This site posed a problem of mixed chemistry. Acidic side chains lay beside aromatic rings and glycine-containing loops with exposed backbone, so a binder had to cover nonpolar surface while also supplying partners for charged and polar groups. The target was a YfbM family protein from Nocardia thailandica.

Target sequence: MGVTMSFARIALDDLRRMLDDAAWGEEFLARFTPPEGDPDGDLDKAWGGLDFLLTAAEAGVDLCHAGIPLESGGGRYTAWRPKLVAATAERLGGLTFDELAGHYDPPAMEAAEVYPPIWARDGGDALPYLRAGYRDLVAIFAHAARSGYPLLQRCG

The starting binder was a 67-residue minibinder: MASAAERRRRRALRRMLRRLYQRVLVLFVEAEQRHPGSGGGSAEARFLARLLEIIREMLDELDAADD

Modelled complex:
């Protein structure tokens, strides 16, 4: 129930093959699971609120539009190349959640129709949820960046 | 060479398109959730996927103009 967003590390060669061969990409995505032992990159439904905060902070991070949309997987997948992953990890590493939380503005988020439509309803009670999502976001990007890996982004 | 007013208009347009992209993305995923297992996707999902492509292209053009 609801629309979630997740990130998972993939091999650079697999990314290249998906970009070159959409049919191969369909088979790859059908069998793909996140690498065992990696940080959990599932933001659940926090992605919209986090994107709002990151945009308001002018962090240079765009969760919804960045990356390369894949033909494979029915439009739900986006690939983030290693350079973008590394740059994003650096930007995220420069921002604490407390700094982001300063931009939390439920009336503005409601007016902007930030998904999910809970911000005005929950007010400050949603901040622990956003904090947990941000922690997971930072962890998966930092993990992938340390070894120069791309990330696979899924909305579903 | 873009003026300050032109840069403000581009930033406003970018914000509006990013919000639209997010909204259409939600509608697309919800349409997919209502029709799991449909092979080529529903007509609604296919339309929304094309809309996502168009909005992404517009955002890419705005980002390129600022660089």
């Amino acid at each position: 129930m609801g629309v979630t967003m997740s990130f998972a590390r993939i091999a650079l060669d697999d990314l290249r093959r998906m970009l070159d061969d959409a049919a191969w990409g369909e088979e790859f995505l059908a069998r793909f699971t996140p690498p065992e032992g990696d940080p959990d990159g599932d933001l659940d439904k926090a992605w919209g609120g986090l994107d709002f905060l990151l945009t308001a902070a002018e962090a240079g991070v765009d969760l919804c539009h960045a990356g390369i949309p894949l033909e494979s997987g029915g439009g739900r997948y986006t690939a983030w190349r290693p350079k973008l992953v590394a740059a994003t990890a650096e930007r995220l590493g420069g921002l604490t959640f407390d700094e982001l939380a300063g931009h939390y503005d439920p009336p503005a988020m409601e007016a902007a129709e930030v998904y999910p439509p809970i911000w005005a309803r929950d007010g400050g009670d949603a901040l622990p949820y956003l904090r947990a999502g941000y922690r997971d976001l930072v962890a998966i990007f930092a993990h992938a960046a340390r070894s120069g890996y791309p990330l696979l982004q899924r909305c579903g | 060479m873009a003026s300050a007013a032109e840069r403000r208009r581009r930033r406003a347009l970018r914000r509006m398109l990013r919000r639209l992209y997010q909204r259409v993305l939600v509608l697309f995923v919800e349409a997919e959730q209502r029709h799991p297992g449909s092979g080529g996707g529903s007509a609604e999902a296919r339309f929304l996927a094309r809309l996502l492509e168009i909005i992404r292209e517009m955002l890419d053009e705005l980002d390129a103009a600022d660089d």

All structures were computed, and every verdict on binding came from a predicted interface rather than a measurement.

The binder's first helix made most of the contacts, running from the target's Asp51 and Asp62, past Trp47 and Tyr115, to the ends of the target chain. Its second helix met the loop around the target's His65. Each design was compared with the parent sequence, meaning the best one so far.

## Design 1: positions 19 and 56

The model indicated that Arg19Tyr + Arg56Tyr greatly weakened the interface. In the parent sequence, the binder's Arg19 rested against the target's Ala112, while Arg56 lay over His65 and Pro69 and hydrogen-bonded to the backbone of His65 and Gly67. The variant could not be placed reliably. Tyrosine lacks arginine's flexibility and multiple donors, so losing those backbone bonds was a plausible cause, though neither replacement was tested alone.

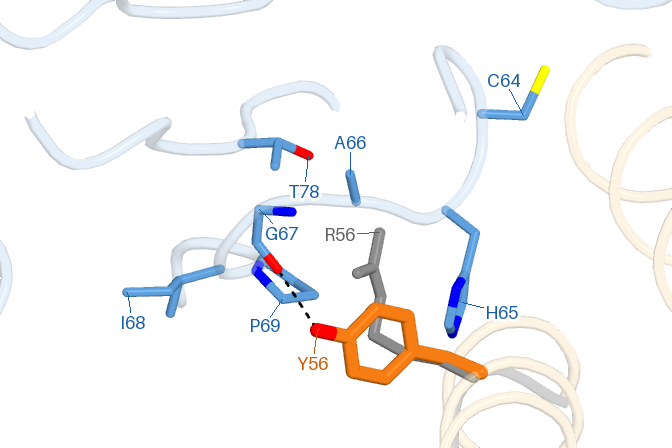
Arg56Tyr near the target's His65, Gly67 and Pro69, with the old side chain gray, the new one orange and target residues blue. The close-ups each come from a single predicted structure, whose polar contacts are dashed; the discussion ignores those that don't recur across predictions.

## Design 2: positions 18 and 26

In the computational screen, Arg18Glu + Val26Ala was predicted to weaken binding severely. The binder's Arg18 had formed salt bridges with the target's Asp51 and Asp62 and a hydrogen bond to Thr55, and Val26 had touched Trp47 and Tyr115. No dependable pose emerged. Glutamate would bring negative charge to an acidic patch, and alanine would cover less aromatic surface; either could have been costly.

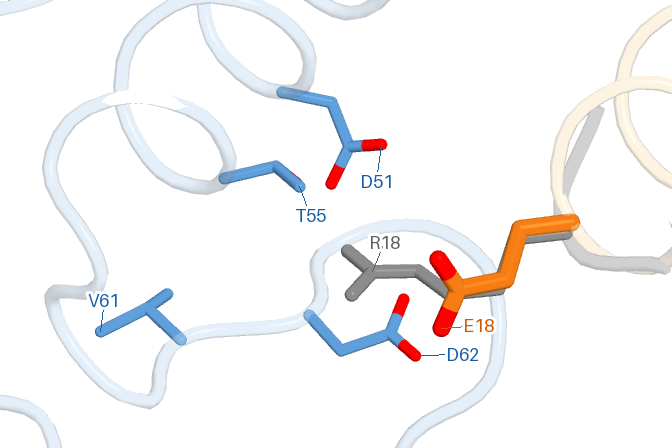
Arg18Glu, laid onto the earlier design's pose, beside the target's Asp51, Thr55 and Asp62.

## Design 3: positions 22 and 56

Against the parent sequence, Gln22Glu + Arg56Ser came out far worse in the prediction. The binder's Gln22 had leaned on the target's Trp47 and hydrogen-bonded to the Tyr115 backbone. The new complex was too uncertain to interpret, but glutamate lacks glutamine's amide donor, and serine is probably too short to reach the loop backbone as Arg56 did.

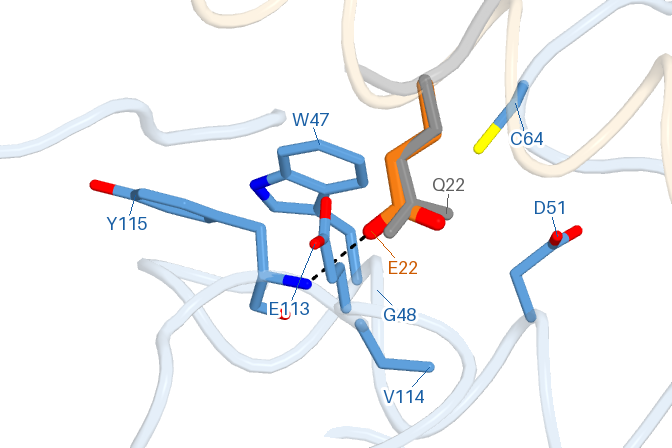
Gln22Glu among the target's Trp47, Asp51 and Tyr115.

## Design 4: positions 29 and 33

With Val29Ile + Gln33Ile present, the binder's hold was expected to loosen. Ile29 kept valine's contacts with the target's Val3, Cys155 and Gly156 and also reached Arg76, which the binder's Phe28 no longer touched. Gln33 had hydrogen-bonded to the backbone of the target's Gly2 and Gly156, whereas Ile33 only grazed Arg76 and Gly156. Losing those bonds seemed the likelier cause.

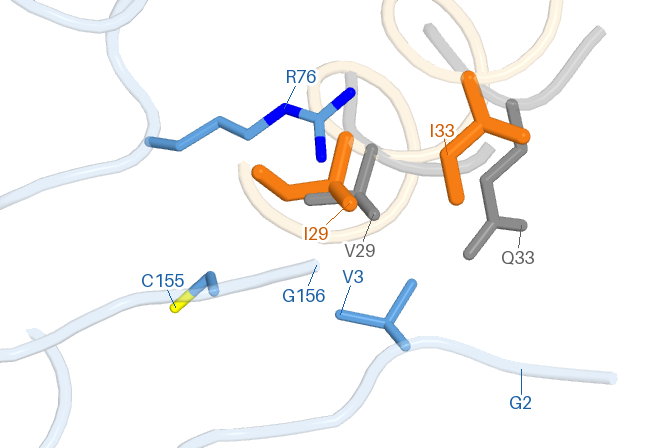
Val29Ile + Gln33Ile near the target's Gly2, Val3, Arg76 and Gly156.

## Design 5: positions 22 and 28

As for Gln22Tyr + Phe28Tyr, this binder was predicted to attach much more loosely, and its placement was uncertain. Tyrosine at 22 may have been too bulky for glutamine's spot between the target's Trp47 and Tyr115. Phe28, which had lain against the target's Gly75 and Arg76, gained only a hydroxyl, but its share of the loss could not be separated.

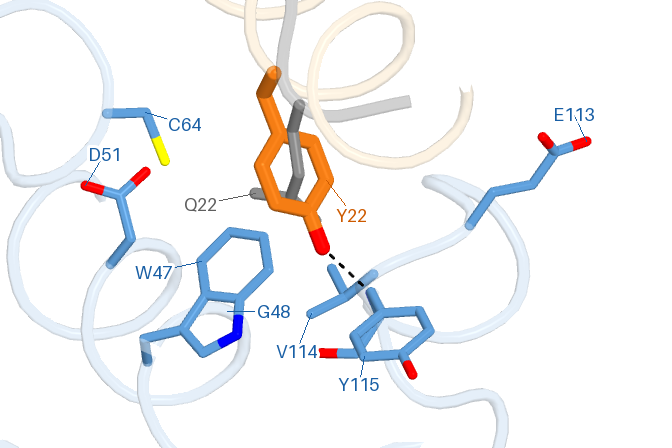
Gln22Tyr beside the target's Trp47 and Tyr115.

## Design 6: positions 32 and 37

The modelled interaction of the Glu32Leu + Gly37Glu variant gained strength over the parent sequence. The binder's Glu32 had made no lasting contact, but Leu32 settled against the target's Arg76 as Phe28 let go of it. Arginine has a hydrocarbon stem that leucine can cover. Loop position 37 stayed off the target, making leucine the likelier contributor, though it was not isolated. Both replacements were carried forward.

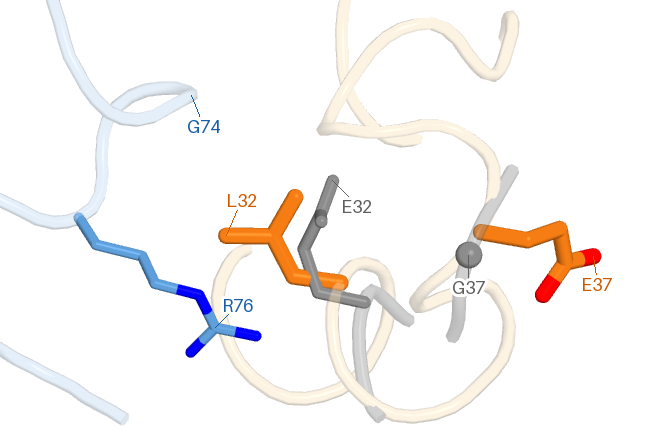
Glu32Leu + Gly37Glu, shown with the target's Gly74 and Arg76.

## Design 7: positions 21 and 67

According to the model, Tyr21Asn + Asp67Gln left the interface about as strong as before. The binder's Tyr21 had covered the target's Cys64 and His65; Asn21 instead hydrogen-bonded to the Cys64 backbone. The binder's Arg18 also gained a bond to the Val61 backbone, and Leu25 reached Trp47. Position 67 stayed clear of the target. The new contacts apparently offset the lost ring, and the parent sequence was kept.

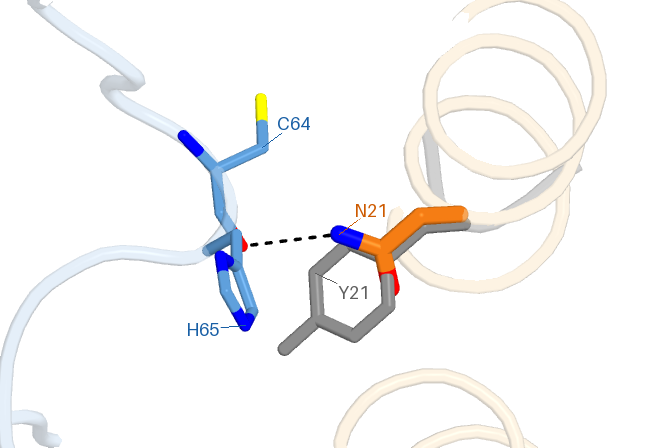
Tyr21Asn next to the target's Cys64 and His65.

## Design 8: positions 18 and 21

The screen predicted that Arg18Gln + Tyr21Asn strengthened binding. Gln18 gave up arginine's salt bridges but hydrogen-bonded to the target's Asp51 and Thr55 and stayed against Asp62, which now paired with the binder's Arg14. Asn21 again bonded to the Cys64 backbone, and the binder's Leu25 gained contact with Cys64.

Since Tyr21Asn had made little difference in design 7, the gain pointed to Gln18, alone or together with Asn21. The acidic patch seemed better served by dividing the work between a neutral amide and an arginine one helical turn away. This became the parent sequence.

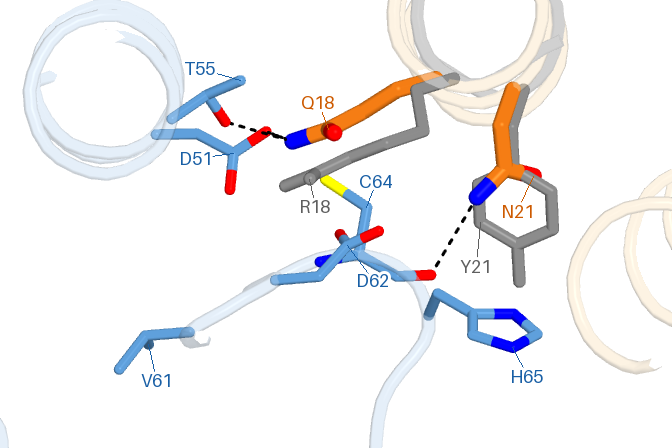
Arg18Gln + Tyr21Asn beside the target's Asp51, Thr55, Asp62 and Cys64.

## Design 9: positions 18 and 21

Gln18Tyr + Asn21Ala was computed to be far worse than the parent sequence. Tyr18 lay against the target's Thr55 and Asp62 without glutamine's hydrogen bonds, and Ala21 touched His65 but could not bond to Cys64. The binder's Gln22 picked up Cys64, while Arg14 lost its salt bridge and Arg56 its bond to Gly67. Surface contact appeared a poor substitute for these polar links.

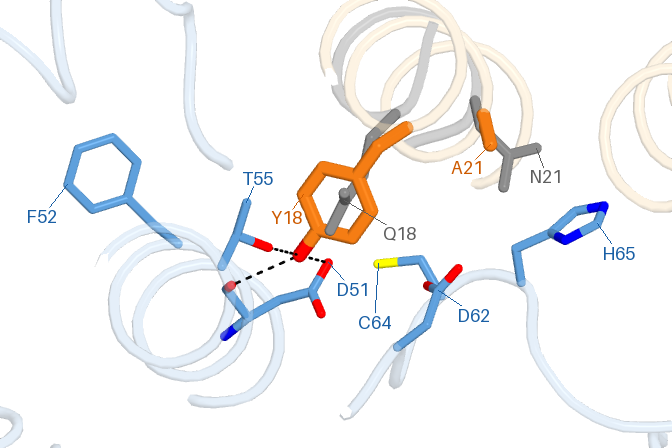
Gln18Tyr + Asn21Ala near the target's Asp51, Thr55, Asp62 and His65.

## Design 10: positions 10 and 12

Given Arg10Ile + Ala12Lys, the binder's grip was expected to stay about the same. Neither position in the first helix engaged the target steadily before or after, which probably explained the tolerance. The parent sequence was retained.

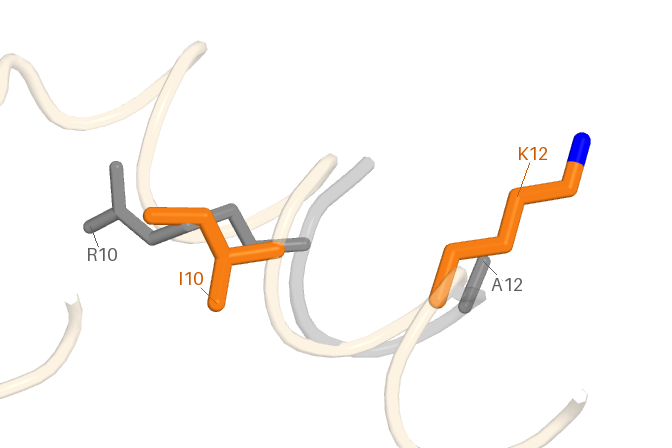
Arg10Ile + Ala12Lys, with no target residue close enough to be drawn.

## Design 11: positions 18 and 32

The binder carrying Gln18Asn + Leu32Tyr was predicted to bind more loosely. Asparagine is one methylene shorter than glutamine, and Asn18 merely brushed the target's Asp62, losing the bonds to Asp51 and Thr55. Tyr32 kept contact with the target's Arg76 and added a hydrogen bond; the binder's Phe28 regained Arg76, while Leu25 left Cys64. The shorter reach at 18 may have outweighed those gains.

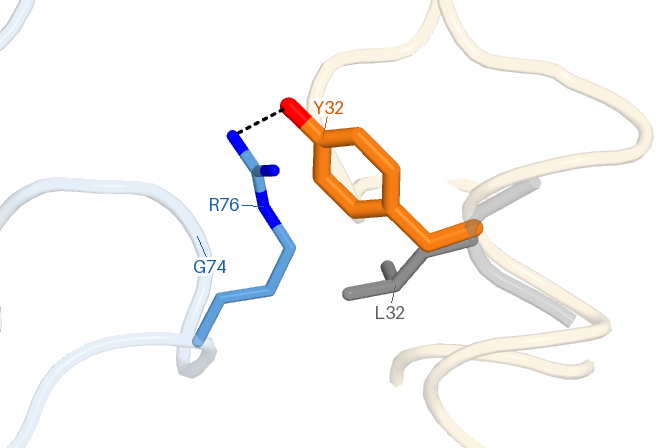
Leu32Tyr beside the target's Gly74 and Arg76.

## Design 12: positions 11 and 59

The predicted interaction of the Arg11Ala + Leu59Tyr variant lost strength. Position 11 made no steady contact either way. Tyr59, in the second helix, touched the target's His65 as leucine had, but the binder's Asp60 lost its hydrogen bond to His65 and Gln18 lost contact with Asp62. The larger ring may have disturbed its neighbours.

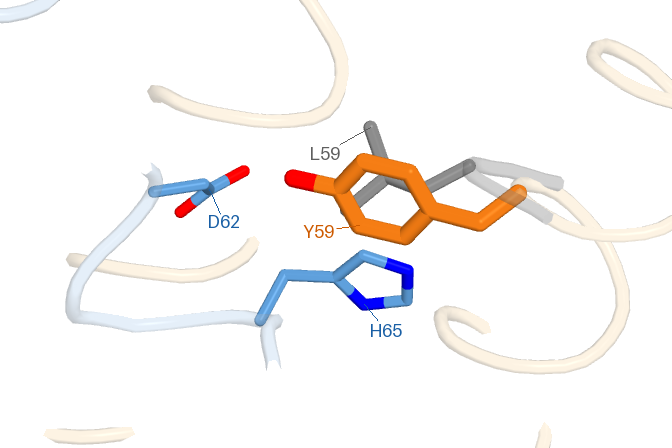
Leu59Tyr near the target's Asp62 and His65.

## Design 13: positions 14 and 22

The model had Arg14Trp + Gln22Glu weakening the interface sharply. Trp14 lay against the target's Asp62 without a salt bridge. Glu22 traded glutamine's contacts with Trp47 and Tyr115 for one with Cys64, and sat close to the like-charged Asp51. The binder shifted, parting its Gln18 from Asp62 and breaking Arg56's bond to Gly67. Both replacements made the binder less positive near an acidic patch, a plausible source of the loss.

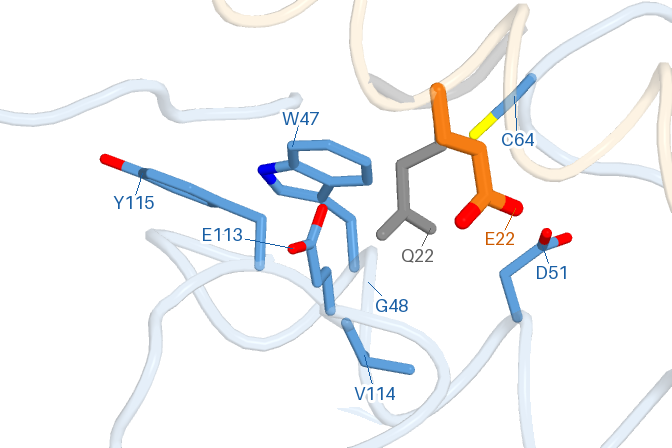
Gln22Glu with the target's Trp47, Asp51, Cys64 and Tyr115.

## Design 14: positions 11 and 63

In the screen, Arg11Leu + Asp63Glu was predicted to weaken binding. Leu11 came into faint contact with the target's Glu58, and position 63 skimmed His65 as before. Elsewhere the binder's Arg14 lost its salt bridge, Gln18 switched its hydrogen bonding from Asp51 and Thr55 to Asp62, and Arg15 and Gln22 found the backbone of the target's Thr55 and Gly48, respectively. The replacements' own contacts did not explain this rearrangement.

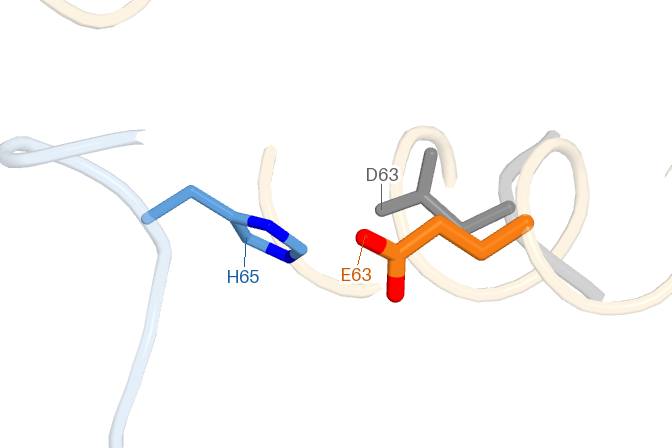
Asp63Glu beside the target's His65.

## Design 15: positions 30 and 33

Set against the parent sequence, Glu30Trp + Gln33Ile was computed to be much worse. Trp30 made fuller contact with the target's Val3 than glutamate had. Ile33, however, lost glutamine's contact with Met1 and its backbone bonds to Gly2 and Gly156, only skimming Arg76 and Gly156. The echo of design 4 suggested that position 33 needed hydrogen bonding, although tryptophan may have deepened the loss.

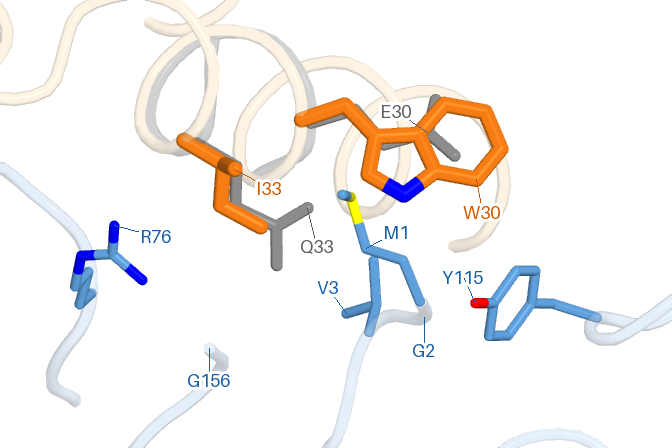
Glu30Trp + Gln33Ile near the target's Met1, Gly2, Val3 and Gly156.

## Design 16: positions 14 and 59

With Arg14His + Leu59Thr in place, the hold on the target was expected to slacken. Histidine, shorter and mostly uncharged, made no lasting contact where Arg14 had paired with the target's Asp62. The binder's Gln18 moved a hydrogen bond from Asp51 to Asp62, while Thr59 still touched His65. The missing salt bridge offered the simplest explanation, though the smaller residue at 59 could have contributed.

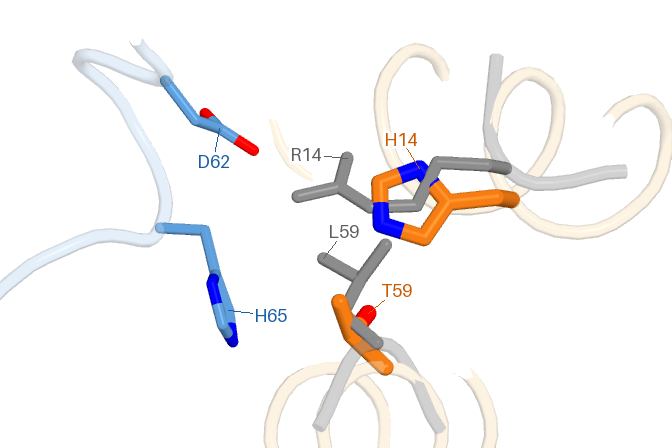
Arg14His + Leu59Thr near the target's Asp62 and His65.

## Design 17: positions 14 and 32

Arg14Val + Leu32Phe gave a binder predicted to attach less tightly. Phe32 kept the target's Arg76 and added Gly74, while the binder's Leu25 reached Trp47 and Phe28 reached Arg76. Val14, however, lost touch with Asp62, and Gln18 again bonded to that aspartate, abandoning Asp51 and Thr55. The added packing apparently did not repay the disrupted polar network.

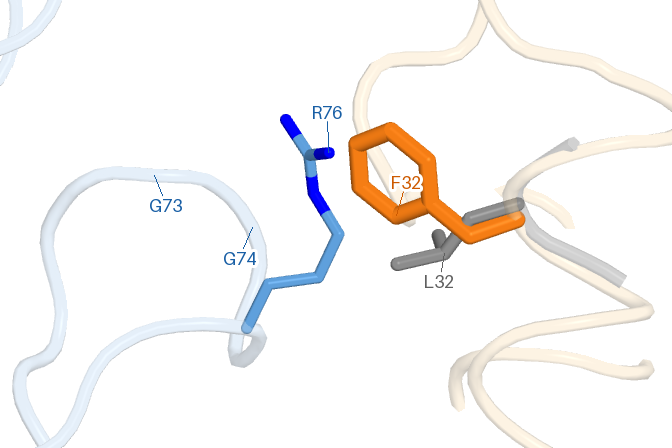
Leu32Phe beside the target's Gly73, Gly74 and Arg76.

## What the predictions favored

The best sequence was design 8, which carried Arg18Gln + Tyr21Asn + Glu32Leu + Gly37Glu. Its modelled interface was confident and far better than the starting one.

Final sequence: MASAAERRRRRALRRMLQRLNQRVLVLFVEALQRHPESGGGSAEARFLARLLEIIREMLDELDAADD

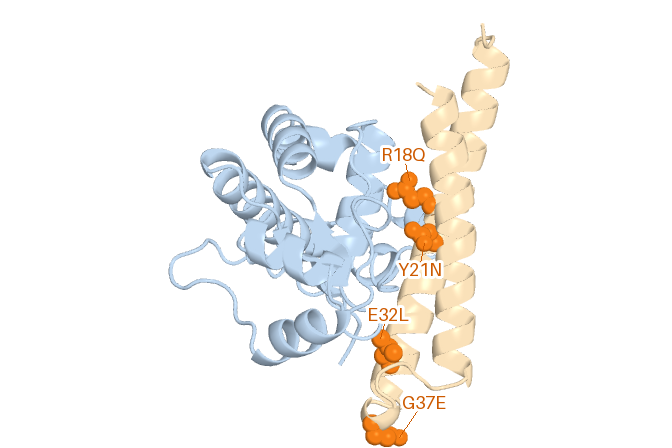
The final complex, with the target pale blue, the binder pale orange and side chains that differ from the start as orange spheres.

At the target's acidic patch, the predictions favored arginine at binder position 14 for Asp62 and glutamine at 18 for Asp51 and Thr55. Exposed target backbone was served by polar side chains with suitable reach: Gln22 for Tyr115, Gln33 for Gly2 and Gly156, and Arg56 for His65 and Gly67. Asn21 bonded to Cys64, though tyrosine had done about as well alongside Arg18. The binder's Arg23 paired with Glu113, and Asp60 bonded to His65, but neither was varied.

The nonpolar contacts of the favored binder came from Leu25 against the target's Cys64 and Cys155, Val26 against Trp47 and Tyr115, Phe28 against Gly75, Val29 against Val3 and Cys155, Leu32 against Arg76, and Leu59 against His65. Positions 10, 12 and 67 appeared tolerant.

Because replacements came in pairs, these preferences remained inferences. The predictions disfavored designs that put an acid at 18 or 22, shortened or enlarged Gln18, removed arginine from 14 or 56, or traded the hydrogen bonds of Gln22 or Gln33 for bulk.